Client: Which surface of the target does this binder cover? The target is the DNA translocase FtsK from an uncultured Cohaesibacter species, possibly just one domain, and the minibinder has 83 residues.

Target: MASAELNSPAEDRQEDMFQPKEEQATPQCPPSDKVLKIAARAAITSERKASTSFVQRRLNIGYNRAASIIEDLEQEGFISPPNHVGKRQILQSENHPT

Starting binder: SESAEKIIIILYKEAKKKLGEDHQEFLKYIEEIIKAYSEGKSKKARELLEELKKMKEFLSDENVEAIIEAIIWILSQILEEED

Here is the predicted structure of the unmutated complex.
């Protein structure tokens, strides 16, 4: 399978810091929370999923950082608080095309 | 990956809206990076991405710069996934 068996790698099970510890080869290797939130908003809009686990998986970041981003997006009014079954609504999807 | 490309398209549209008629070279570079990636030209895509990173420093609008930086970061991750 050429797409690199994601289910065989331990990336989903590695809950360490996402940033490479000794490899700073990517010049933007720890992006700011502002930048991550912009990416998260786009990911949530693209897939219509507003969960911490989705953000964690899609952006390849740790759970705590994804949860922090989700809480920030809720405070900013982009997504709703979780309802009685834990689902969140997307409140500010891109509906003003230019 | 395909889902990362969708994220980039959304961010591209946001950047286009905020840039208006200014700094159109950013949009062109993003388009060429996506094209090079889709054609399997990883080295070309990485070279264009490095140029985009340098160009970013000329942006004065903090919000536009953050959107461009988000695009750069996602592209970096896509290109890092290639062998």
């Amino acid at each position: 399978m050429a797409s690199a068996e994601l289910n065989s790698p331990a990336e989903d099970r590695q809950e360490d810091m996402f940033q490479p510890k000794e490899e700073q080869a990517t010049p933007q290797c720890p992006p700011s929370d502002k930048v991550l939130k912009i990416a998260a908003r786009a990911a949530i809009t693209s897939e219509r999923k507003a969960s911490t686990s989705f953000v964690q998986r899609r952006l390849n970041i740790g759970y705590n950082r994804a949860a922090s981003i989700i809480e920030d997006l809720e405070q900013e009014g982009f997504i709703s608080p979780p309802n009685h079954v834990g689902k969140r609504q997307i409140l500010q999807s891109e509906n003003h095309p230019t | 990956s395909e889902s990362a490309e969708k994220i980039i398209i959304i961010l591209y549209k946001e950047a286009k809206k905020k840039l208006g008629e200014d700094h159109q070279e950013f949009l062109k570079y993003i388009e060429e990076i996506i094209k090079a990636y889709s054609e399997g030209k990883s080295k070309k895509a990485r070279e264009l991405l490095e140029e985009l990173k340098k160009m970013k420093e000329f942006l004065s609008d903090e919000n536009v710069e953050a959107i461009i930086e988000a695009i750069i970061w996602i592209l970096s991750q896509i290109l890092e996934e290639e062998d």

Consultant: It covers a mostly helical face, with the target's V35, L36, I38, A42, A43 and L59 forming a nonpolar patch and K34, S46 and R58 adding polar groups. The binder meets it with helices 1 and 4. Every structure and outcome here is computed, with nothing measured in a lab. Each step mutates the parent, meaning the best design so far.

Client: With L27→I and S42→H, is the binder tighter or looser than the starting design?

Consultant: Neither; predicted affinity is about the same. These binder positions, in helices 2 and 3, have no lasting contact with the target before or after. The parent stays.

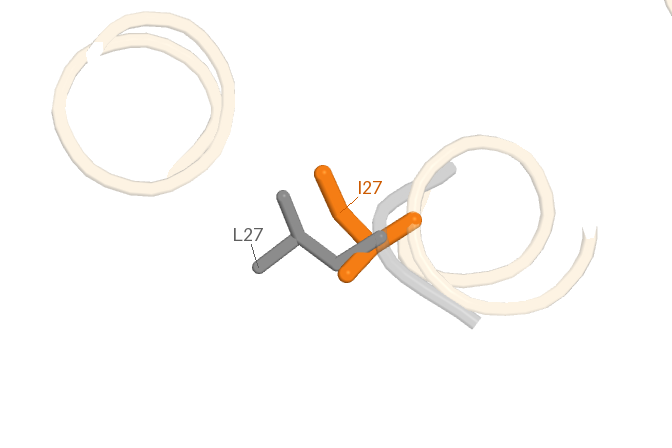
L27→I, with no target residue close enough to draw; close-ups show old side chains gray, new ones orange and target residues blue. Only one of the repeated predictions is pictured each time, with dashes for its possible hydrogen bonds; the text goes by what most predictions agree on, which may be fewer bonds.

Client: Say we introduce I7→Q and A70→S. Gain, loss or no real change?

Consultant: A large predicted loss. The parent's I7, in helix 1, rests against the target's A42, A43 and R58, while A70, in helix 4, meets the target's I38. The variant cannot be placed reliably. Polar groups probably suit this greasy patch poorly, though either mutation could be responsible.

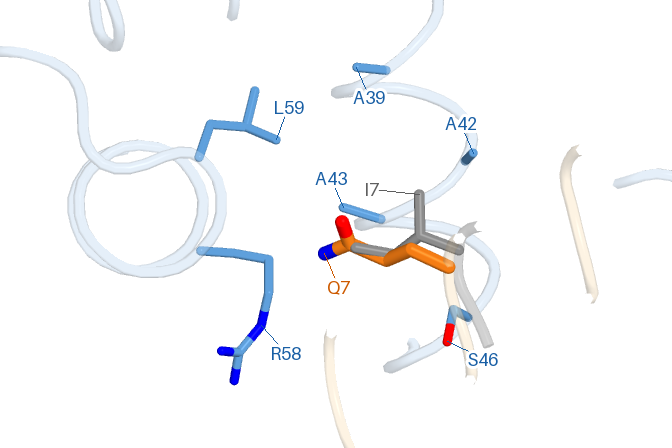
I7→Q on the parent's pose, near the target's A42, A43 and R58.

Client: Do K17→R and W73→L improve or worsen binding?

Consultant: They improve predicted binding, and both enter the parent. In helix 4, W73 touched the target's P31, L36, L59 and I61; leucine keeps only P31. In helix 1, K17 grazed the target, and arginine holds no contact. The binder's A70 gains the target's A39, while S3 loses its hydrogen bond to R58. These contacts don't readily explain the gain.

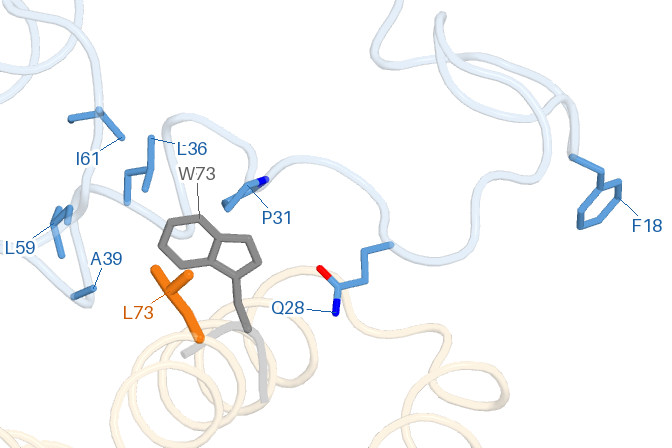
W73→L beside the target's P31, L36, L59 and I61.

Client: What do I10→R, Q24→A and Q77→M do to affinity?

Consultant: They lower predicted affinity, so none is kept. I10 lies against the target's A42, T45 and S46; arginine retains the first two and hydrogen-bonds to S46. Methionine at binder position 77 trades a hydrogen bond to the target's R58 backbone for contact with L59 and N60. Position 24 stays clear of the target, and S3 regains its bond to R58. The contacts reveal no obvious culprit.

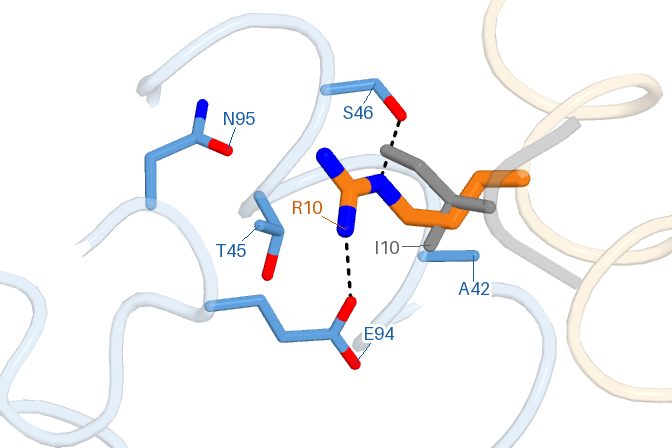
I10→R near the target's A42, T45 and S46.

Client: Is binding preserved with L11→K, R17→Y and I74→E?

Consultant: No, predicted binding falls sharply, and no dependable pose emerges. The parent's L11 sits against the target's I38 and A42, I74 brushes A39 and L59, and R17 holds no contact. Two charges arrive beside nonpolar surface, where shedding their water is probably costly.

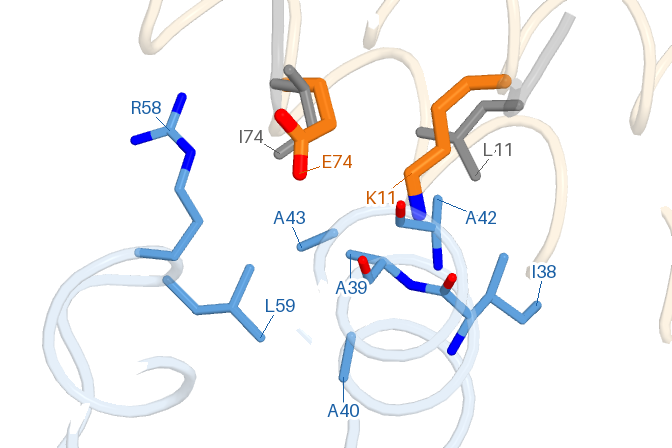
L11→K and I74→E on the parent's pose, near the target's I38, A39, A42 and L59.

Client: Estimate whether E14→D with A66→L improves, impairs or maintains binding.

Consultant: It likely impairs it severely, leaving the modelled complex uncertain. E14 has no persistent contact in this parent, whereas A66, in helix 4, lies against the target's K34. Leucine may be too bulky there, although aspartate is also a poorer helix former than glutamate.

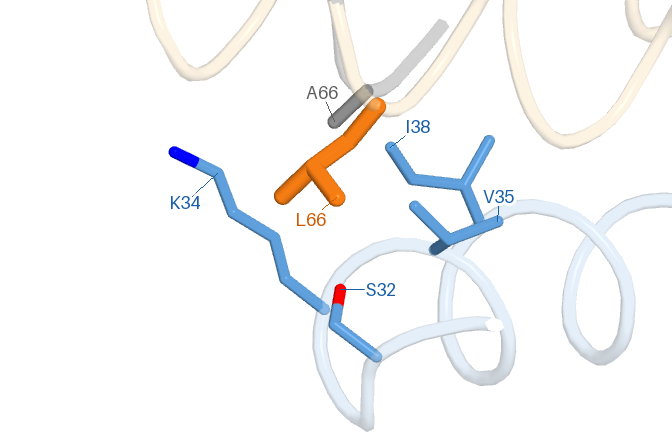
A66→L on the parent's pose, near the target's K34, V35 and I38.

Client: Tighter or looser with I10→H and I67→L?

Consultant: Much looser in the prediction, with no trustworthy placement. Histidine puts a polar ring where I10 met the target's A42, T45 and S46. Leucine reshapes the side chain that met I38 but keeps it nonpolar, so histidine is the likelier cause.

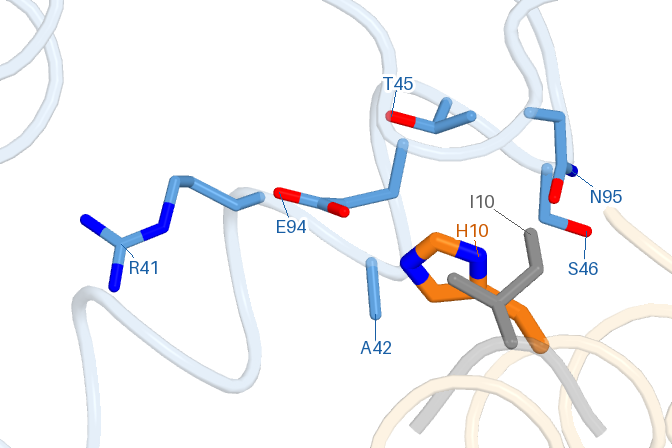
I10→H on the parent's pose, near the target's A42, T45 and S46.

Client: Suppose we make I9→L and L73→F. Gain, loss or little change?

Consultant: A predicted gain, and this becomes the parent. L73 reached only the target's P31, while phenylalanine also covers L36 and L59. Binder position 9 makes no regular contact either way. The ring filling out that hydrophobic patch is the plausible reason, though it isn't tested alone.

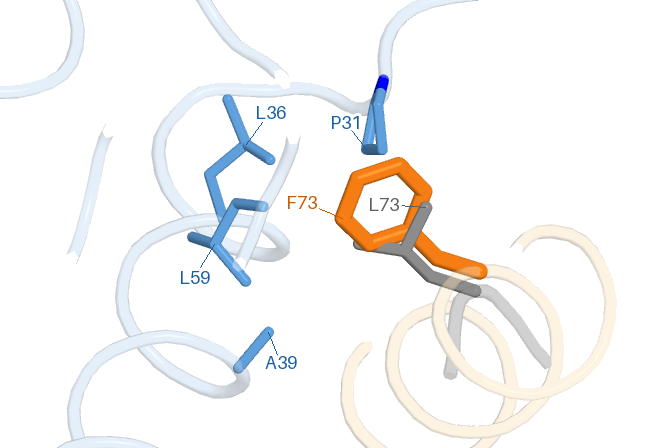
L73→F beside the target's P31, L36 and L59.

Client: Can you tell me whether E62→R, I67→K and E69→Q help or hurt?

Consultant: They hurt predicted binding badly, and the binder finds no convincing position. In the parent's helix 4, E62 grazes the target's K34, I67 meets I38 and E69 meets V35. The mutations remove two negative charges and add two positive ones, which may repel K34 and spoil the nonpolar contact with I38.

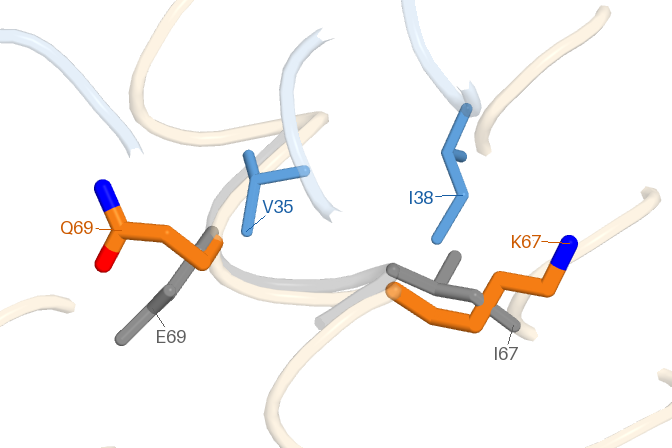
I67→K and E69→Q on the parent's pose, near the target's V35 and I38.

Client: How does affinity respond to E62→Q and A66→K?

Consultant: Predicted affinity drops steeply, without a reliable pose. Both binder positions adjoin the target's K34, A66 closely and E62 marginally. Removing an acid and adding a long, positive side chain could cause both repulsion and crowding.

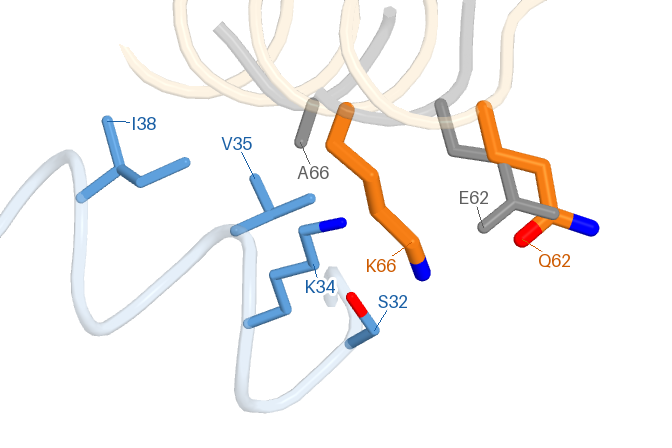
A66→K and E62→Q on the parent's pose, near the target's K34 and V35.

Client: Does binding survive I10→M and F73→D?

Consultant: It is predicted to be greatly reduced, and the arrangement becomes uncertain. Aspartate puts a short, charged group where F73 covered the target's P31, L36 and L59, which seems the harsher change. Methionine also replaces I10's branched shape against A42, T45 and S46 with a flexible chain.

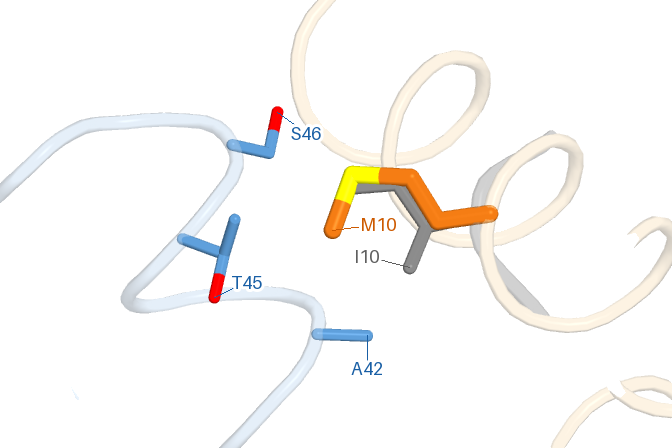
I10→M on the parent's pose, near the target's A42, T45 and S46.

Client: What is your estimate for K6→R with L11→K?

Consultant: It likely impairs binding heavily; no credible complex is modelled. K6 only skims the target's S46, and arginine keeps its charge. Lysine at binder position 11 again brings charge to the target's I38 and A42, making it the stronger suspect.

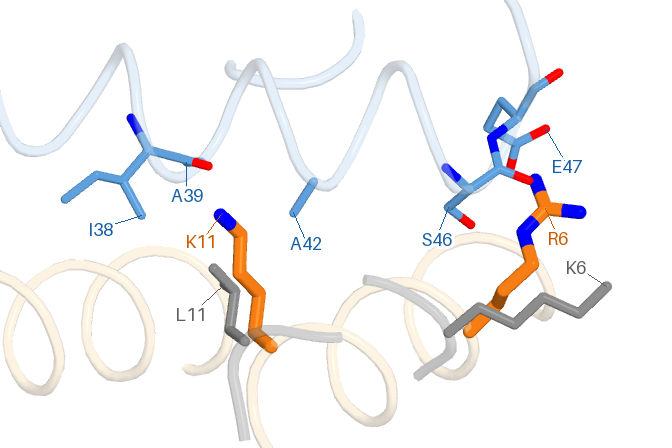
L11→K and K6→R on the parent's pose, near the target's I38, A42, S46 and E47.

Client: Is the variant with E62→S and E69→W tighter or looser?

Consultant: Far looser, as predicted, and the binder shifts on the target. Serine loses E62's faint contact with the target's K34, while tryptophan still touches V35 as E69 did. The ring's bulk or the loss of two acids near K34 could be responsible.

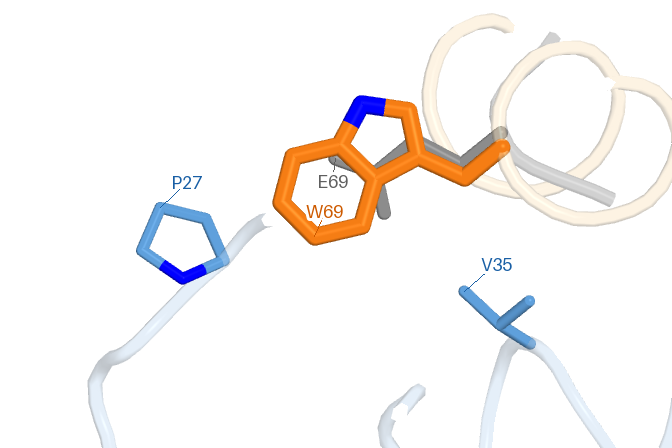
E69→W near the target's P27 and V35.

Client: Say we put in S3→P and I74→L. Any gain or loss?

Consultant: No real predicted change, so the parent stands. S3, near the start of helix 1, hydrogen-bonds to the target's E47 and R58; proline merely brushes them. I74 grazed the target's A39 and L59, and leucine grazes only L59. Those serine bonds appear dispensable, perhaps because exposed groups can bond to water instead.

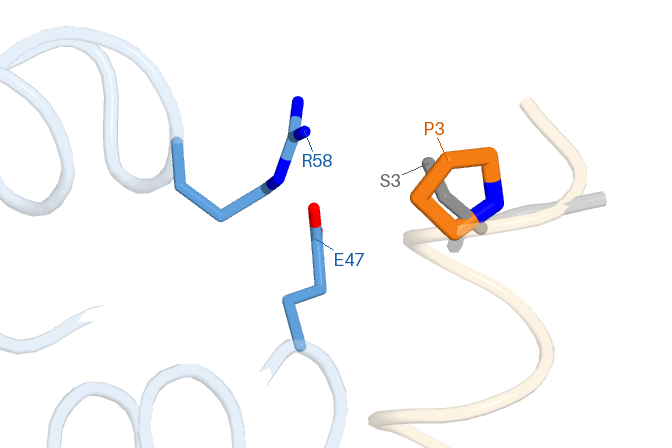
S3→P near the target's E47 and R58, with the old binder laid onto the new pose.

Client: Would I7→L with A66→W improve or worsen binding?

Consultant: It worsens predicted binding greatly. Leucine retains I7's contacts with the target's A42, A43 and R58. Tryptophan adds V35 to A66's contact with K34, and I74 gains A39, but the binder's N63 loses its hydrogen bond to K34. As with leucine and lysine at position 66, bulk may disturb the fit.

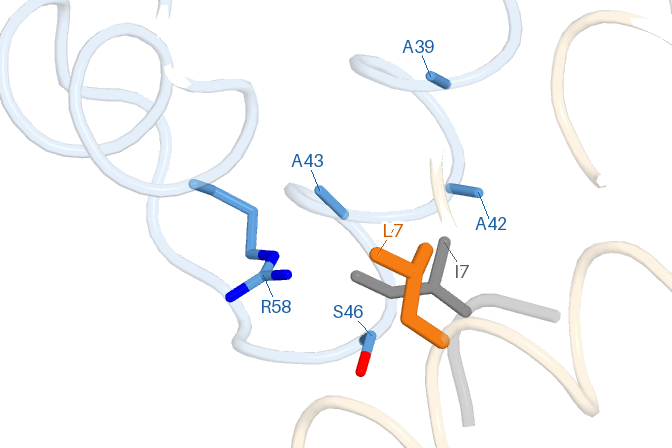
I7→L near the target's A42, A43 and R58.

Client: What happens to affinity with I7→R and I67→W?

Consultant: Predicted affinity is much lower, and the binder moves. Arginine keeps the target's A43 and R58 but loses A42, and brings its positive charge close to R58's. Tryptophan still meets the target's I38, and I74 picks up A39. Repulsion and added bulk are both plausible causes.

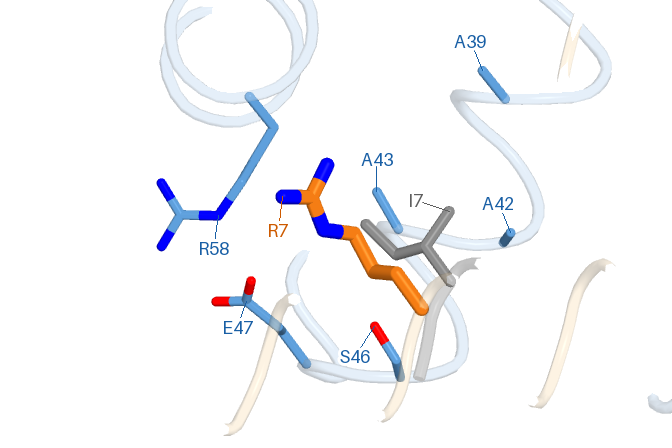
I7→R near the target's A42, A43 and R58.

Client: Is binding retained with I10→V and E62→W?

Consultant: No, the prediction is far weaker, with no settled pose. Valine is one carbon shorter than I10 and may cover the target's A42, T45 and S46 less well. Tryptophan replaces the acid near the target's K34 with a large ring. Their effects can't be separated.

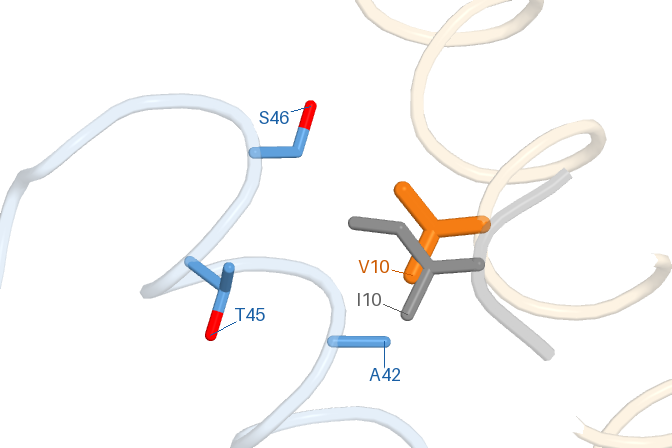
I10→V on the parent's pose, near the target's A42, T45 and S46.

Client: Estimate the effect of K6→R, E14→K and Q77→M.

Consultant: They likely improve binding, and all three join the parent. Where K6 skimmed the target's S46, arginine hydrogen-bonds to it and forms a salt bridge with E47. E14 had no stable partner, but lysine pairs with the target's E94. Methionine swaps Q77's hydrogen bond to the target's L59 backbone for nonpolar contact with L59. Matching charges plausibly helps, though no mutation is isolated. K6→R and Q77→M each appeared in a weaker variant earlier, so their companions may have caused those losses.

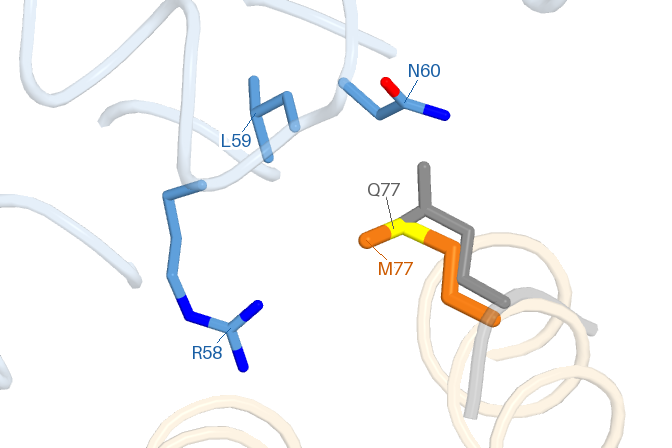
Q77→M near the target's R58, L59 and N60.

Client: Tighter or looser with S3→P and I67→L?

Consultant: Neither; predicted affinity roughly matches the parent's, so neither is kept. Proline again gives up the hydrogen bonds to the target's E47 and R58. Leucine only brushes I38, which I67 contacted fully. The binder's L11 loses I38 and A70 loses A39, while I74 gains A39. This tolerance points toward I10→H in the earlier loss with I67→L, although the parent differs.

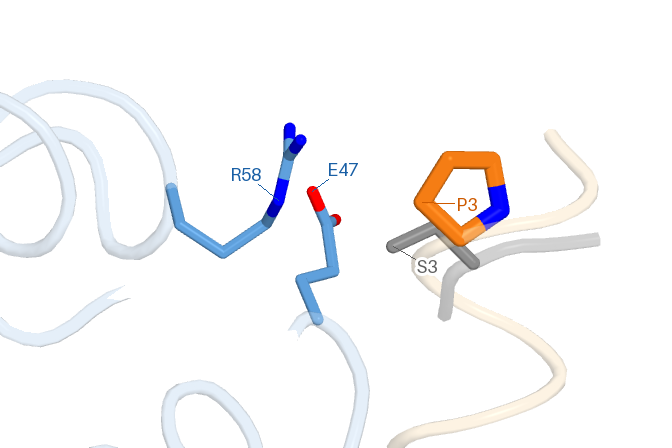
S3→P beside the target's E47 and R58.

Client: Which design is best overall?

Consultant: The one carrying K6→R, I9→L, E14→K, K17→R, W73→F (by way of leucine) and Q77→M. It is predicted to bind far better than the start, with a confidently modelled interface.

Final binder: SESAERIILILYKKAKRKLGEDHQEFLKYIEEIIKAYSEGKSKKARELLEELKKMKEFLSDENVEAIIEAIIFILSMILEEED

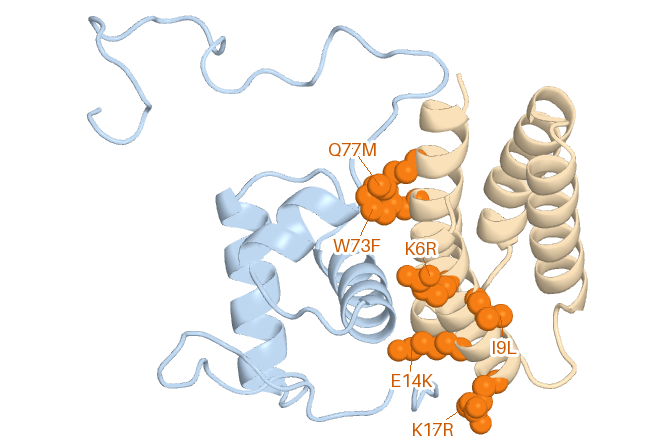
The final complex, with the target pale blue, the binder pale orange and side chains that differ from the start as orange spheres.

Client: So what does this target want from a binder?

Consultant: The predictions favor a nonpolar center. In helix 1, that means I7, I10 and L11 around the target's A42. In helix 4, it means isoleucine or leucine at 67 and alanine at 70 against the target's I38, a small A66 against K34, and F73 and M77 toward L59.

At the edges they favor complementary polar groups: the binder's R6 at the target's S46 and E47, K14 at E94, and N63 at K34. The binder's E62 and E69 are worth keeping, since every variant replacing either fared far worse. Positions 3, 27 and 42 appear more forgiving.

The predictions argue against charge at binder positions 7, 11, 67, 73 and 74, bulk at 66, and replacing I10. Because the mutations came in groups, each of these preferences remains an inference.